# Side-chain edits in a minibinder against an HD domain-containing protein

This site on an HD domain-containing protein mixes exposed leucines and valines with lysines, arginines and glutamates. A binder has to cover the nonpolar surface while accommodating charges of both signs. All structures and binding outcomes here come from computation, not experiment.

Target sequence: MDKDYILKIFPEIDEIKNRDLSEGVIRAWLLGIEMGGWKEIEDIPFTLLIPTEKSLIEHTRSVTQMAMAIARVKKELNWDYIVAGGLVHDVGKLLEYEWRDGKFMKSLYGRLVRHPVSGYHLCLQAGLPLEIAHIVVAHSEEGEKVSRSPEAIVIHHCDFTDFEIEKVRV

Starting binder, 84 residues: SEERARAALEELAAAFEEFLPDRFDPEGAREFFEANFGFGIFFVVGVILAPRLPLSPQQAENNELLRRAAEILEEHGYDLDADN

A model of the two together, with the target as the first chain:
């Protein structure tokens, strides 16, 4: 899996105006794939909490597209932070999950380190700025004790909206 | 409980100090836990481990510190599979 593959699965990367940010998003995904030892990623579930067929890739795109729709209305939001933040918010799940014995489950690393925390470090290693890493670490329950940025607020609510809708469907 | 979490953290700090002697500050870890107790022991452990052990699942499986950390938490009654 290479840069062209990441651009194919996430066409929303082309919506990022700052080239350094778009390249950082690609690097974060490639780094997570390499460190997680993944041969293919399209069947990775977005959550293990519910019996869903929704993939990590599908969820990532859904959250990003919902956040982009909000940013079209609330024009004070940083567009690039919304798109880049949406695309990397769950990248730490590449370290949190593993394929073992014919099923997806939490890795030993993932049993100790949740994806908002590992994703924060993946983003910094990929050269993404603190504003993006903040969205990642603050988007889930870890963010309840911090002052979320406007973009982190949007990603948080889009993420939980996508999850809660799927939860009632299954 | 708070008492269980403190006991687990003390044992974890000893393990972290043994395996990360030049990169781990046990007093800083205790201060961080006190400031962030409401998030629980897993958040504190995650913040300590994430920057030091960027390992693949296979490499993590062979890592003695991660195995010790998992054993310590399980011995203190934590369910490592409960949080997704």

All edits are to the binder, and each mutant is made from, and compared with, the best design so far.

## The binder's tail and helix 4

Arg67Gln/Asp81Leu is predicted to bind more weakly. Arg67 only grazes target Leu108, but Asp81 forms a salt bridge with target Arg111 that leucine cannot make. That loss is a plausible cause, though the mutant has no reliable pose.

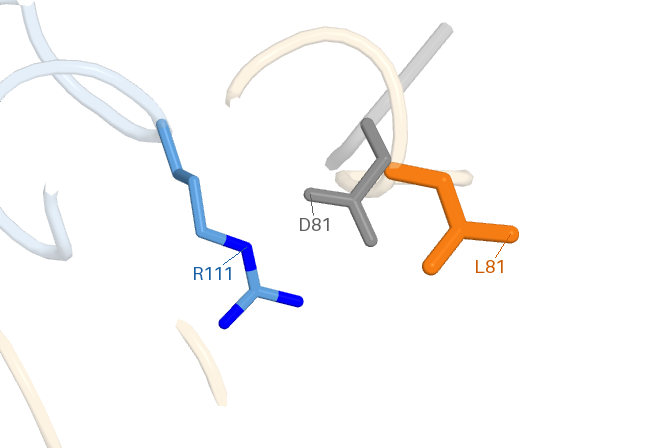
Asp81Leu by target Arg111, overlaid on the earlier pose, with the old side chain gray, the new one orange and target residues blue. The close-ups each come from a single predicted structure, whose polar contacts are dashed; the text goes by what most predictions agree on, which may be fewer bonds.

Pro57Val/Glu61Arg comes out ahead in the prediction and is carried forward. Pro57 packs on target Gly36 and Glu98, whereas Val57 packs on Gly36 and Leu95 and forms a backbone hydrogen bond with Met35. Unlike proline, valine has an amide hydrogen to donate. This may outweigh the change at 61, where a salt bridge with target Arg100 becomes packing between like charges.

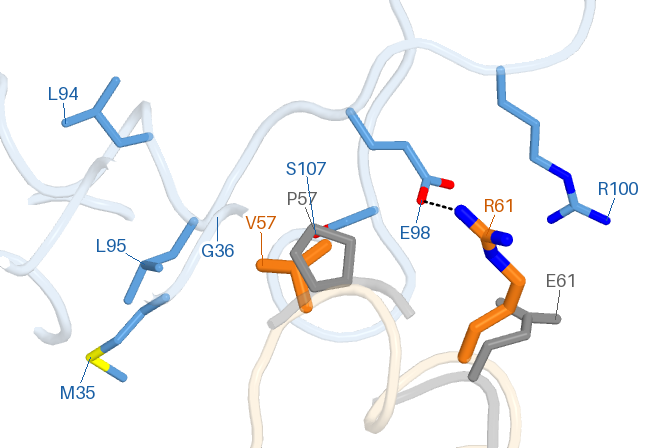
Pro57Val/Glu61Arg with target Met35, Gly36, Leu95, Glu98 and Arg100.

Asp83Glu/Asn84Phe is predicted to destabilize the complex. Either acid at 83 rests on target Leu49. Phe84 still packs on target Arg114 but loses Asn84's backbone hydrogen bond to it, which may explain the decline.

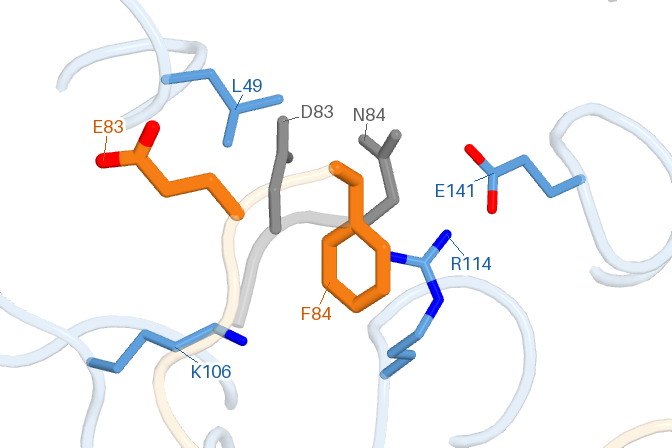
Asp83Glu/Asn84Phe with target Leu49 and Arg114, the old binder overlaid on the new pose.

## Around target Leu112 and Lys145

Gly38Ala/Val57Ala/Leu73Gln/Leu80Arg falls far behind in the prediction, with no dependable pose. Gly38 and Leu73 only brush the target. Alanine offers less than Val57 to target Leu95, and arginine brings a like charge to where Leu80 packs on target Arg111. Either could contribute.

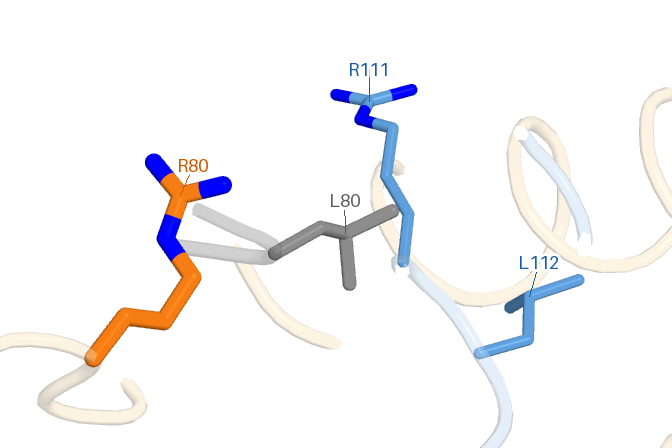
Leu80Arg by target Arg111 and Leu112, overlaid on the earlier pose.

Leu49Lys/Asp81Asn is predicted to bind much more weakly, and its placement is uncertain. A charge replaces the leucine that covers target Leu112, while the acid paired with target Arg111 becomes neutral. Both changes appear to spoil a chemical match.

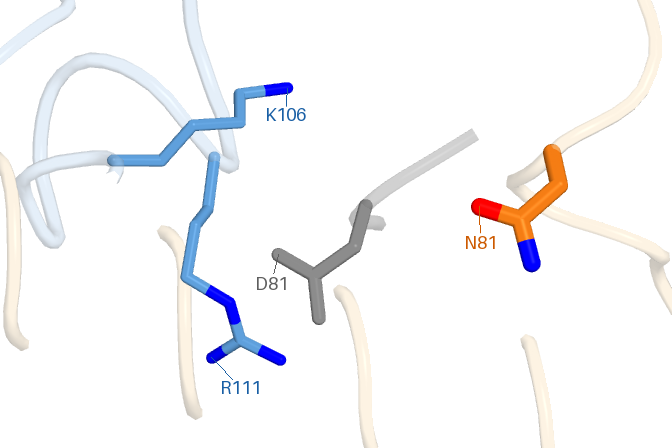
Asp81Asn by target Lys106 and Arg111, overlaid on the earlier pose.

For Gly46Ser/Asn84Phe, the prediction is strong destabilization. Gly46 lies just within reach of target Leu112, Val113 and Val117, and Asn84 hydrogen-bonds to target Arg114. Without a trustworthy pose the cause is unclear, although Phe84 has already appeared in a mutant that fell behind.

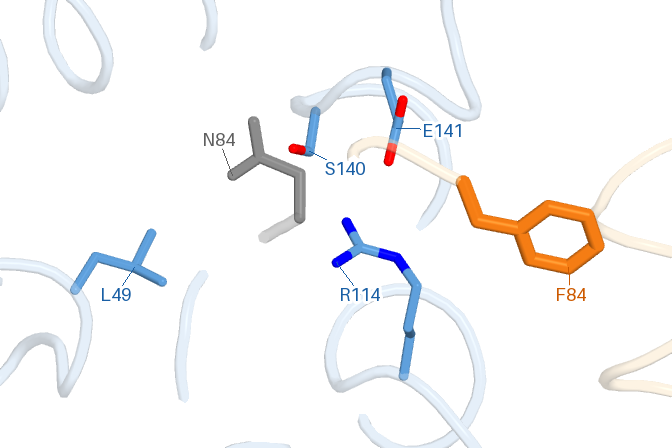
Asn84Phe by target Arg114 and Glu141, overlaid on the earlier pose.

Gly38Ala/Phe39Tyr also comes out far behind in the prediction. Gly38 skims target Lys145, and Phe39 packs on Lys145 and Val146. An added methyl or hydroxyl might crowd this spot, but no reliable pose is available to show it.

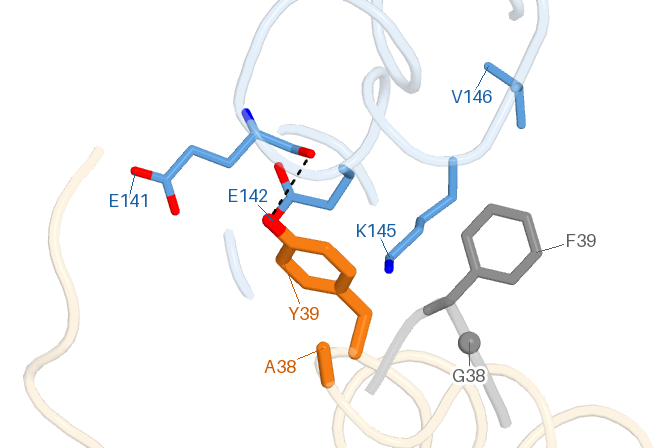
Gly38Ala/Phe39Tyr with target Glu142, Lys145 and Val146.

Phe39Leu/Leu66Lys is predicted to destabilize the complex greatly and cannot be placed with confidence. It removes the ring from target Lys145 and Val146 and introduces a charge where Leu66 meets target Leu108 and Leu112, probably a poor setting for lysine.

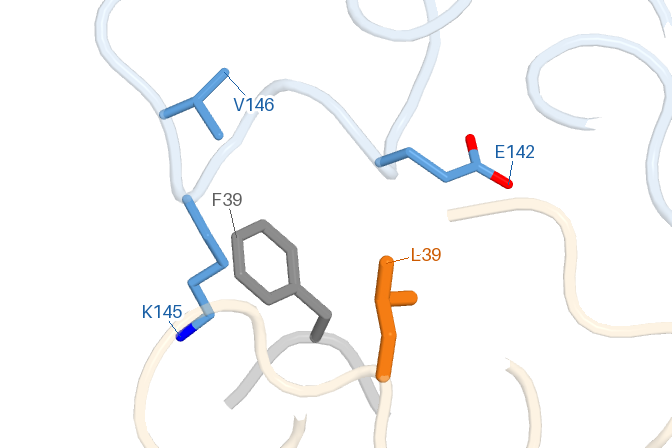
Phe39Leu by target Lys145 and Val146, overlaid on the earlier pose.

With Leu49Tyr/Arg61Asp, predicted binding is much weaker. Tyr49 gives up the packing on target Leu112 and only grazes Val113, and binder Ala69 also leaves Leu112. Asp61 restores a salt bridge with target Arg100 but lies near the like-charged Glu98. The salt bridge seems insufficient to repay the lost packing.

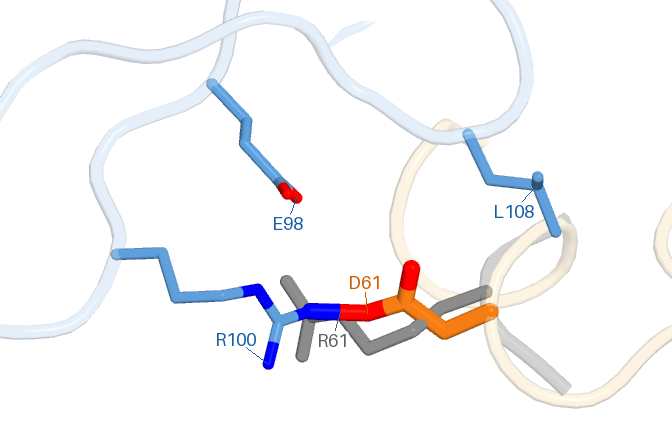
Arg61Asp with target Glu98, Arg100 and Leu108.

## Target Met35, the tail and the binder's central helices

Ser56Thr/Asp83Glu is predicted to bind more tightly and becomes the best design so far. Ser56 hardly reaches target Met35, whereas threonine, with its extra methyl, packs on it. Glu83 leaves target Leu49 and approaches the like-charged Glu141. Thr56 is therefore the likelier contributor, though it is not tested alone.

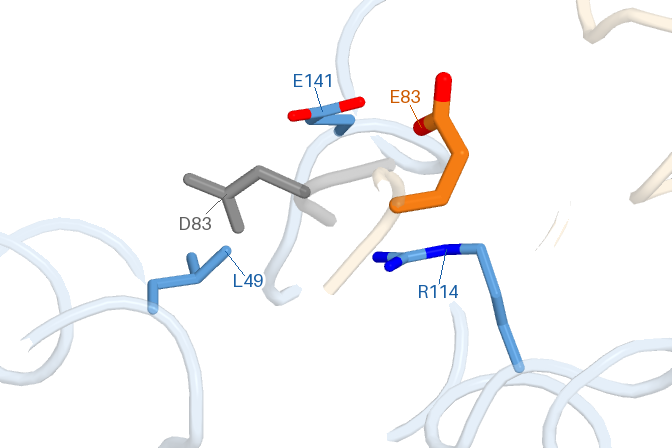
Asp83Glu with target Leu49, Arg114 and Glu141.

Arg61Gln/Glu83Val comes out behind in the prediction. Gln61 ends the like-charge pairing with target Arg100 but makes only glancing contacts. Val83 moves away from target Glu141 to pack on target Leu49, and binder Asn84 regains its hydrogen bond to Arg114. These apparently favorable changes do not explain the result.

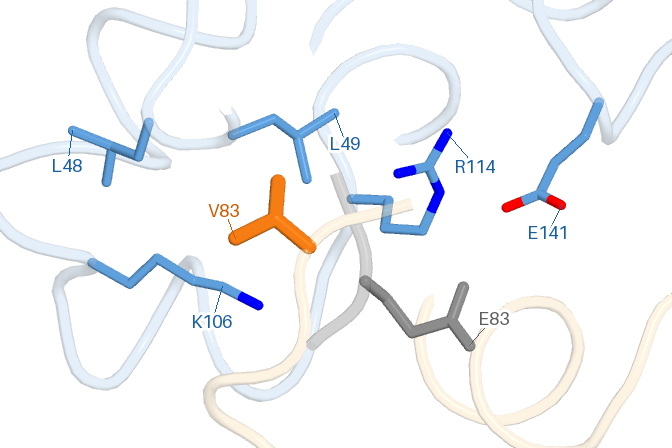
Glu83Val with target Leu49, Arg114 and Glu141.

Gly46Ser/Gln59Glu/Leu66Phe/Arg67Gln is predicted to stabilize the complex, and all four edits are kept. Where glycine barely makes contact, Ser46 hydrogen-bonds to the backbone of target Leu112 and Arg114 and packs on Val113 and Val117. Phe66 retains the contacts with target Leu108 and Leu112 and adds Tyr109. Binder Phe39, Phe42 and Val47 also gain packing, while positions 59 and 67 still touch little or nothing.

Ser46 and Phe66 are plausible contributors, but neither is isolated. Ser46 and Gln67 each appeared earlier in a mutant that fell behind, so those results need not reflect on them individually.

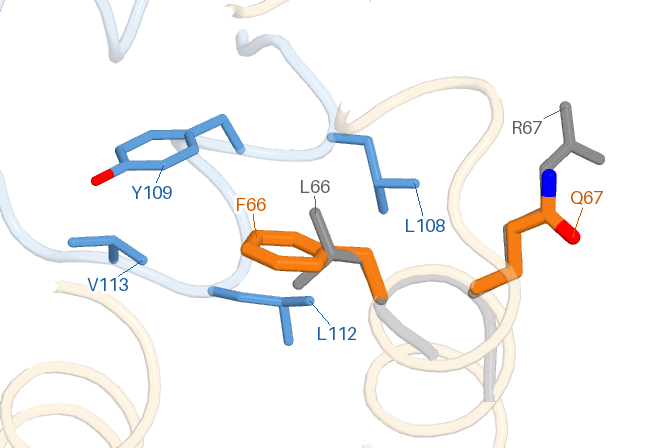
Leu66Phe/Arg67Gln with target Leu108, Tyr109 and Leu112.

## The binder's aromatic and acidic contacts

Phe39Ala/Glu83Met is predicted to bind more weakly. Ala39 loses the ring's packing on target Glu142, Lys145 and Val146. In the best design so far, Glu83 now forms a salt bridge with target Lys93 and a hydrogen bond with Tyr97, whereas Met83 simply rests on Arg114. Either loss could account for the drop.

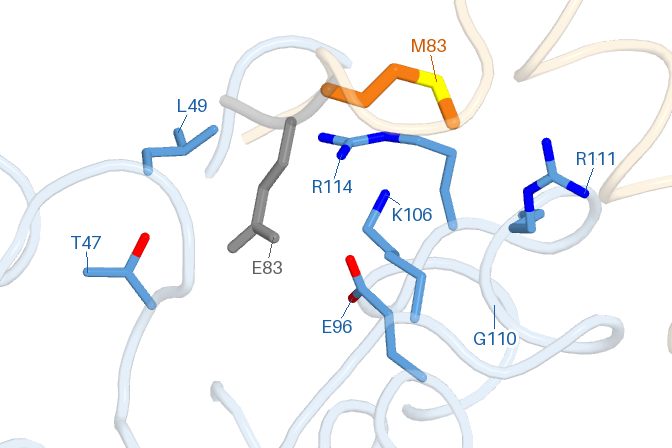
Glu83Met with target Leu49, Glu96 and Arg114.

Thr56Ile/Glu74Asp lands far behind in the prediction, without a credible pose. Isoleucine removes a hydroxyl and adds bulk beside target Met35. Aspartate keeps the charge of Glu74 but may be too short for its salt bridge with target Arg111.

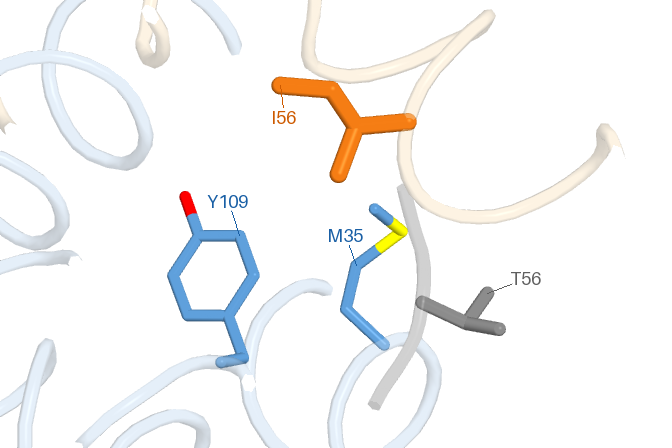
Thr56Ile by target Met35 and Tyr109, overlaid on the earlier pose.

Destabilization is predicted for Asp81Leu/Asn84Tyr. Leu81 packs on target Arg111 in place of the salt bridge. Tyr84 trades Asn84's hydrogen bond with target Glu141 for packing and a backbone hydrogen bond at Arg114. The lost charge pair would fit the results of every edit at 81.

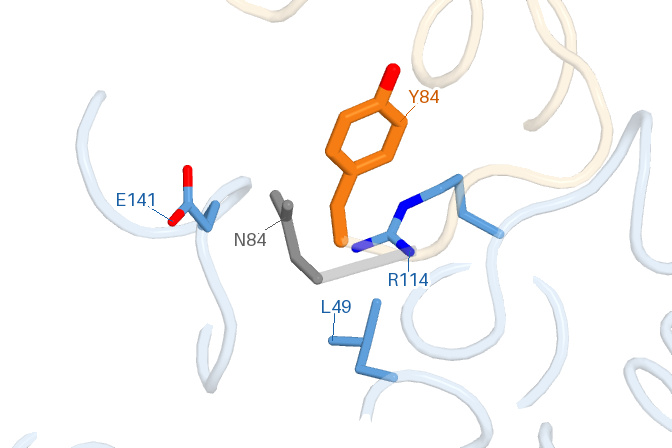
Asn84Tyr with target Leu49, Arg114 and Glu141.

Phe39Ser/Ala70Ile is predicted to bind far more weakly. Ser39 keeps only a faint contact with target Lys145, while Ile70 extends alanine's packing on target Leu112 to Leu108. Binder Phe42 leaves target Arg114, and binder Leu80 and Ala82 lose their backbone hydrogen bonds to target Lys106. The missing ring, the added bulk or both may unsettle the wider interface.

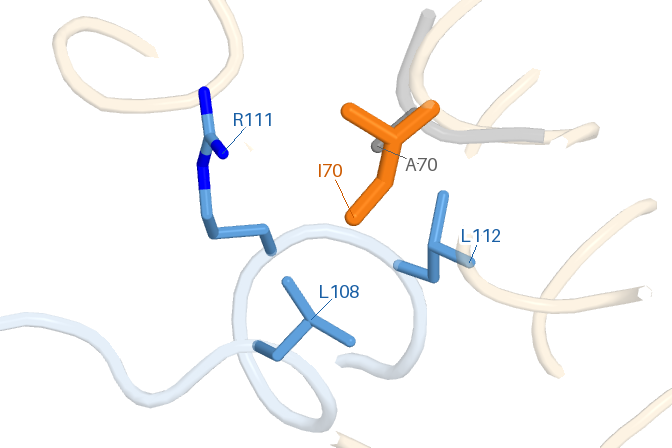
Ala70Ile with target Leu108, Arg111 and Leu112.

Phe43Tyr/Ala69Met comes out far behind in the prediction. Position 43 still packs on target Val117 and Glu142, position 69 still meets Leu112, and binder Leu49 even gains target Val113. The contacts leave this large decline unexplained.

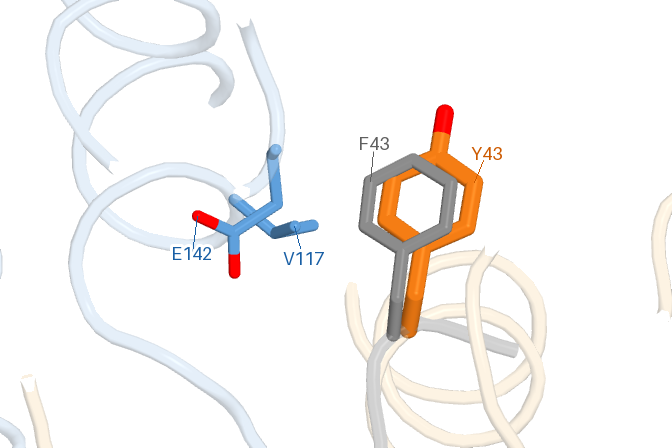
Phe43Tyr with target Val117 and Glu142.

## What the target wants from a binder

The best design overall carries Gly46Ser/Ser56Thr/Pro57Val/Gln59Glu/Glu61Arg/Leu66Phe/Arg67Gln/Asp83Glu. It comes out far ahead of the start in the prediction, with a confidently modelled interface.

Final binder: SEERARAALEELAAAFEEFLPDRFDPEGAREFFEANFGFGIFFVVSVILAPRLPLTVQEARNNELFQRAAEILEEHGYDLDAEN

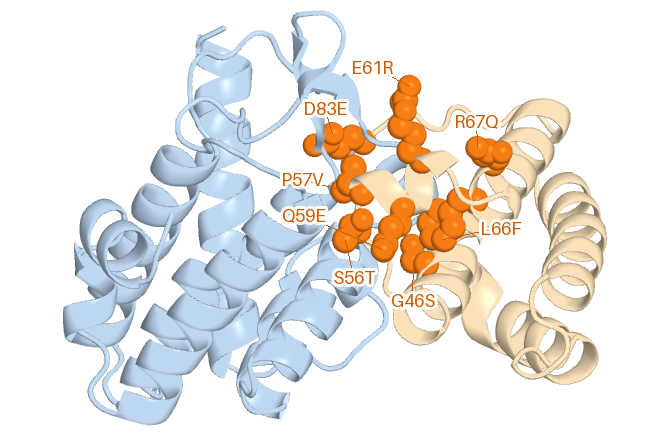
The final complex, with the target pale blue, the binder pale orange and side chains that differ from the start as orange spheres.

Because edits always come in groups, the preference at any one position is an inference. The predictions favor nonpolar cover for target Leu108, Tyr109 and Leu112, supplied by binder Leu49 and Phe66, with small alanines at 69 and 70. Nearby, they favor a small hydrogen-bonding serine at 46 against the target backbone. They also favor phenylalanine at 39, over target Lys145 and Val146, and at 43, over Val117 and Glu142.

At the edges, the favored design sets Thr56 and Val57 against target Met35, and pairs Glu74 and Asp81 with target Arg111. Its tail keeps polar side chains at 83 and 84, though their partners shift between models. A salt bridge with target Arg100 appears dispensable.

The predictions argue against lysine facing target Leu112, tyrosine at binder 43 or 49, and extra bulk at 69 or 70. They also disfavor replacing Phe39, neutralizing Asp81, shortening Glu74 or placing an aromatic ring at 84.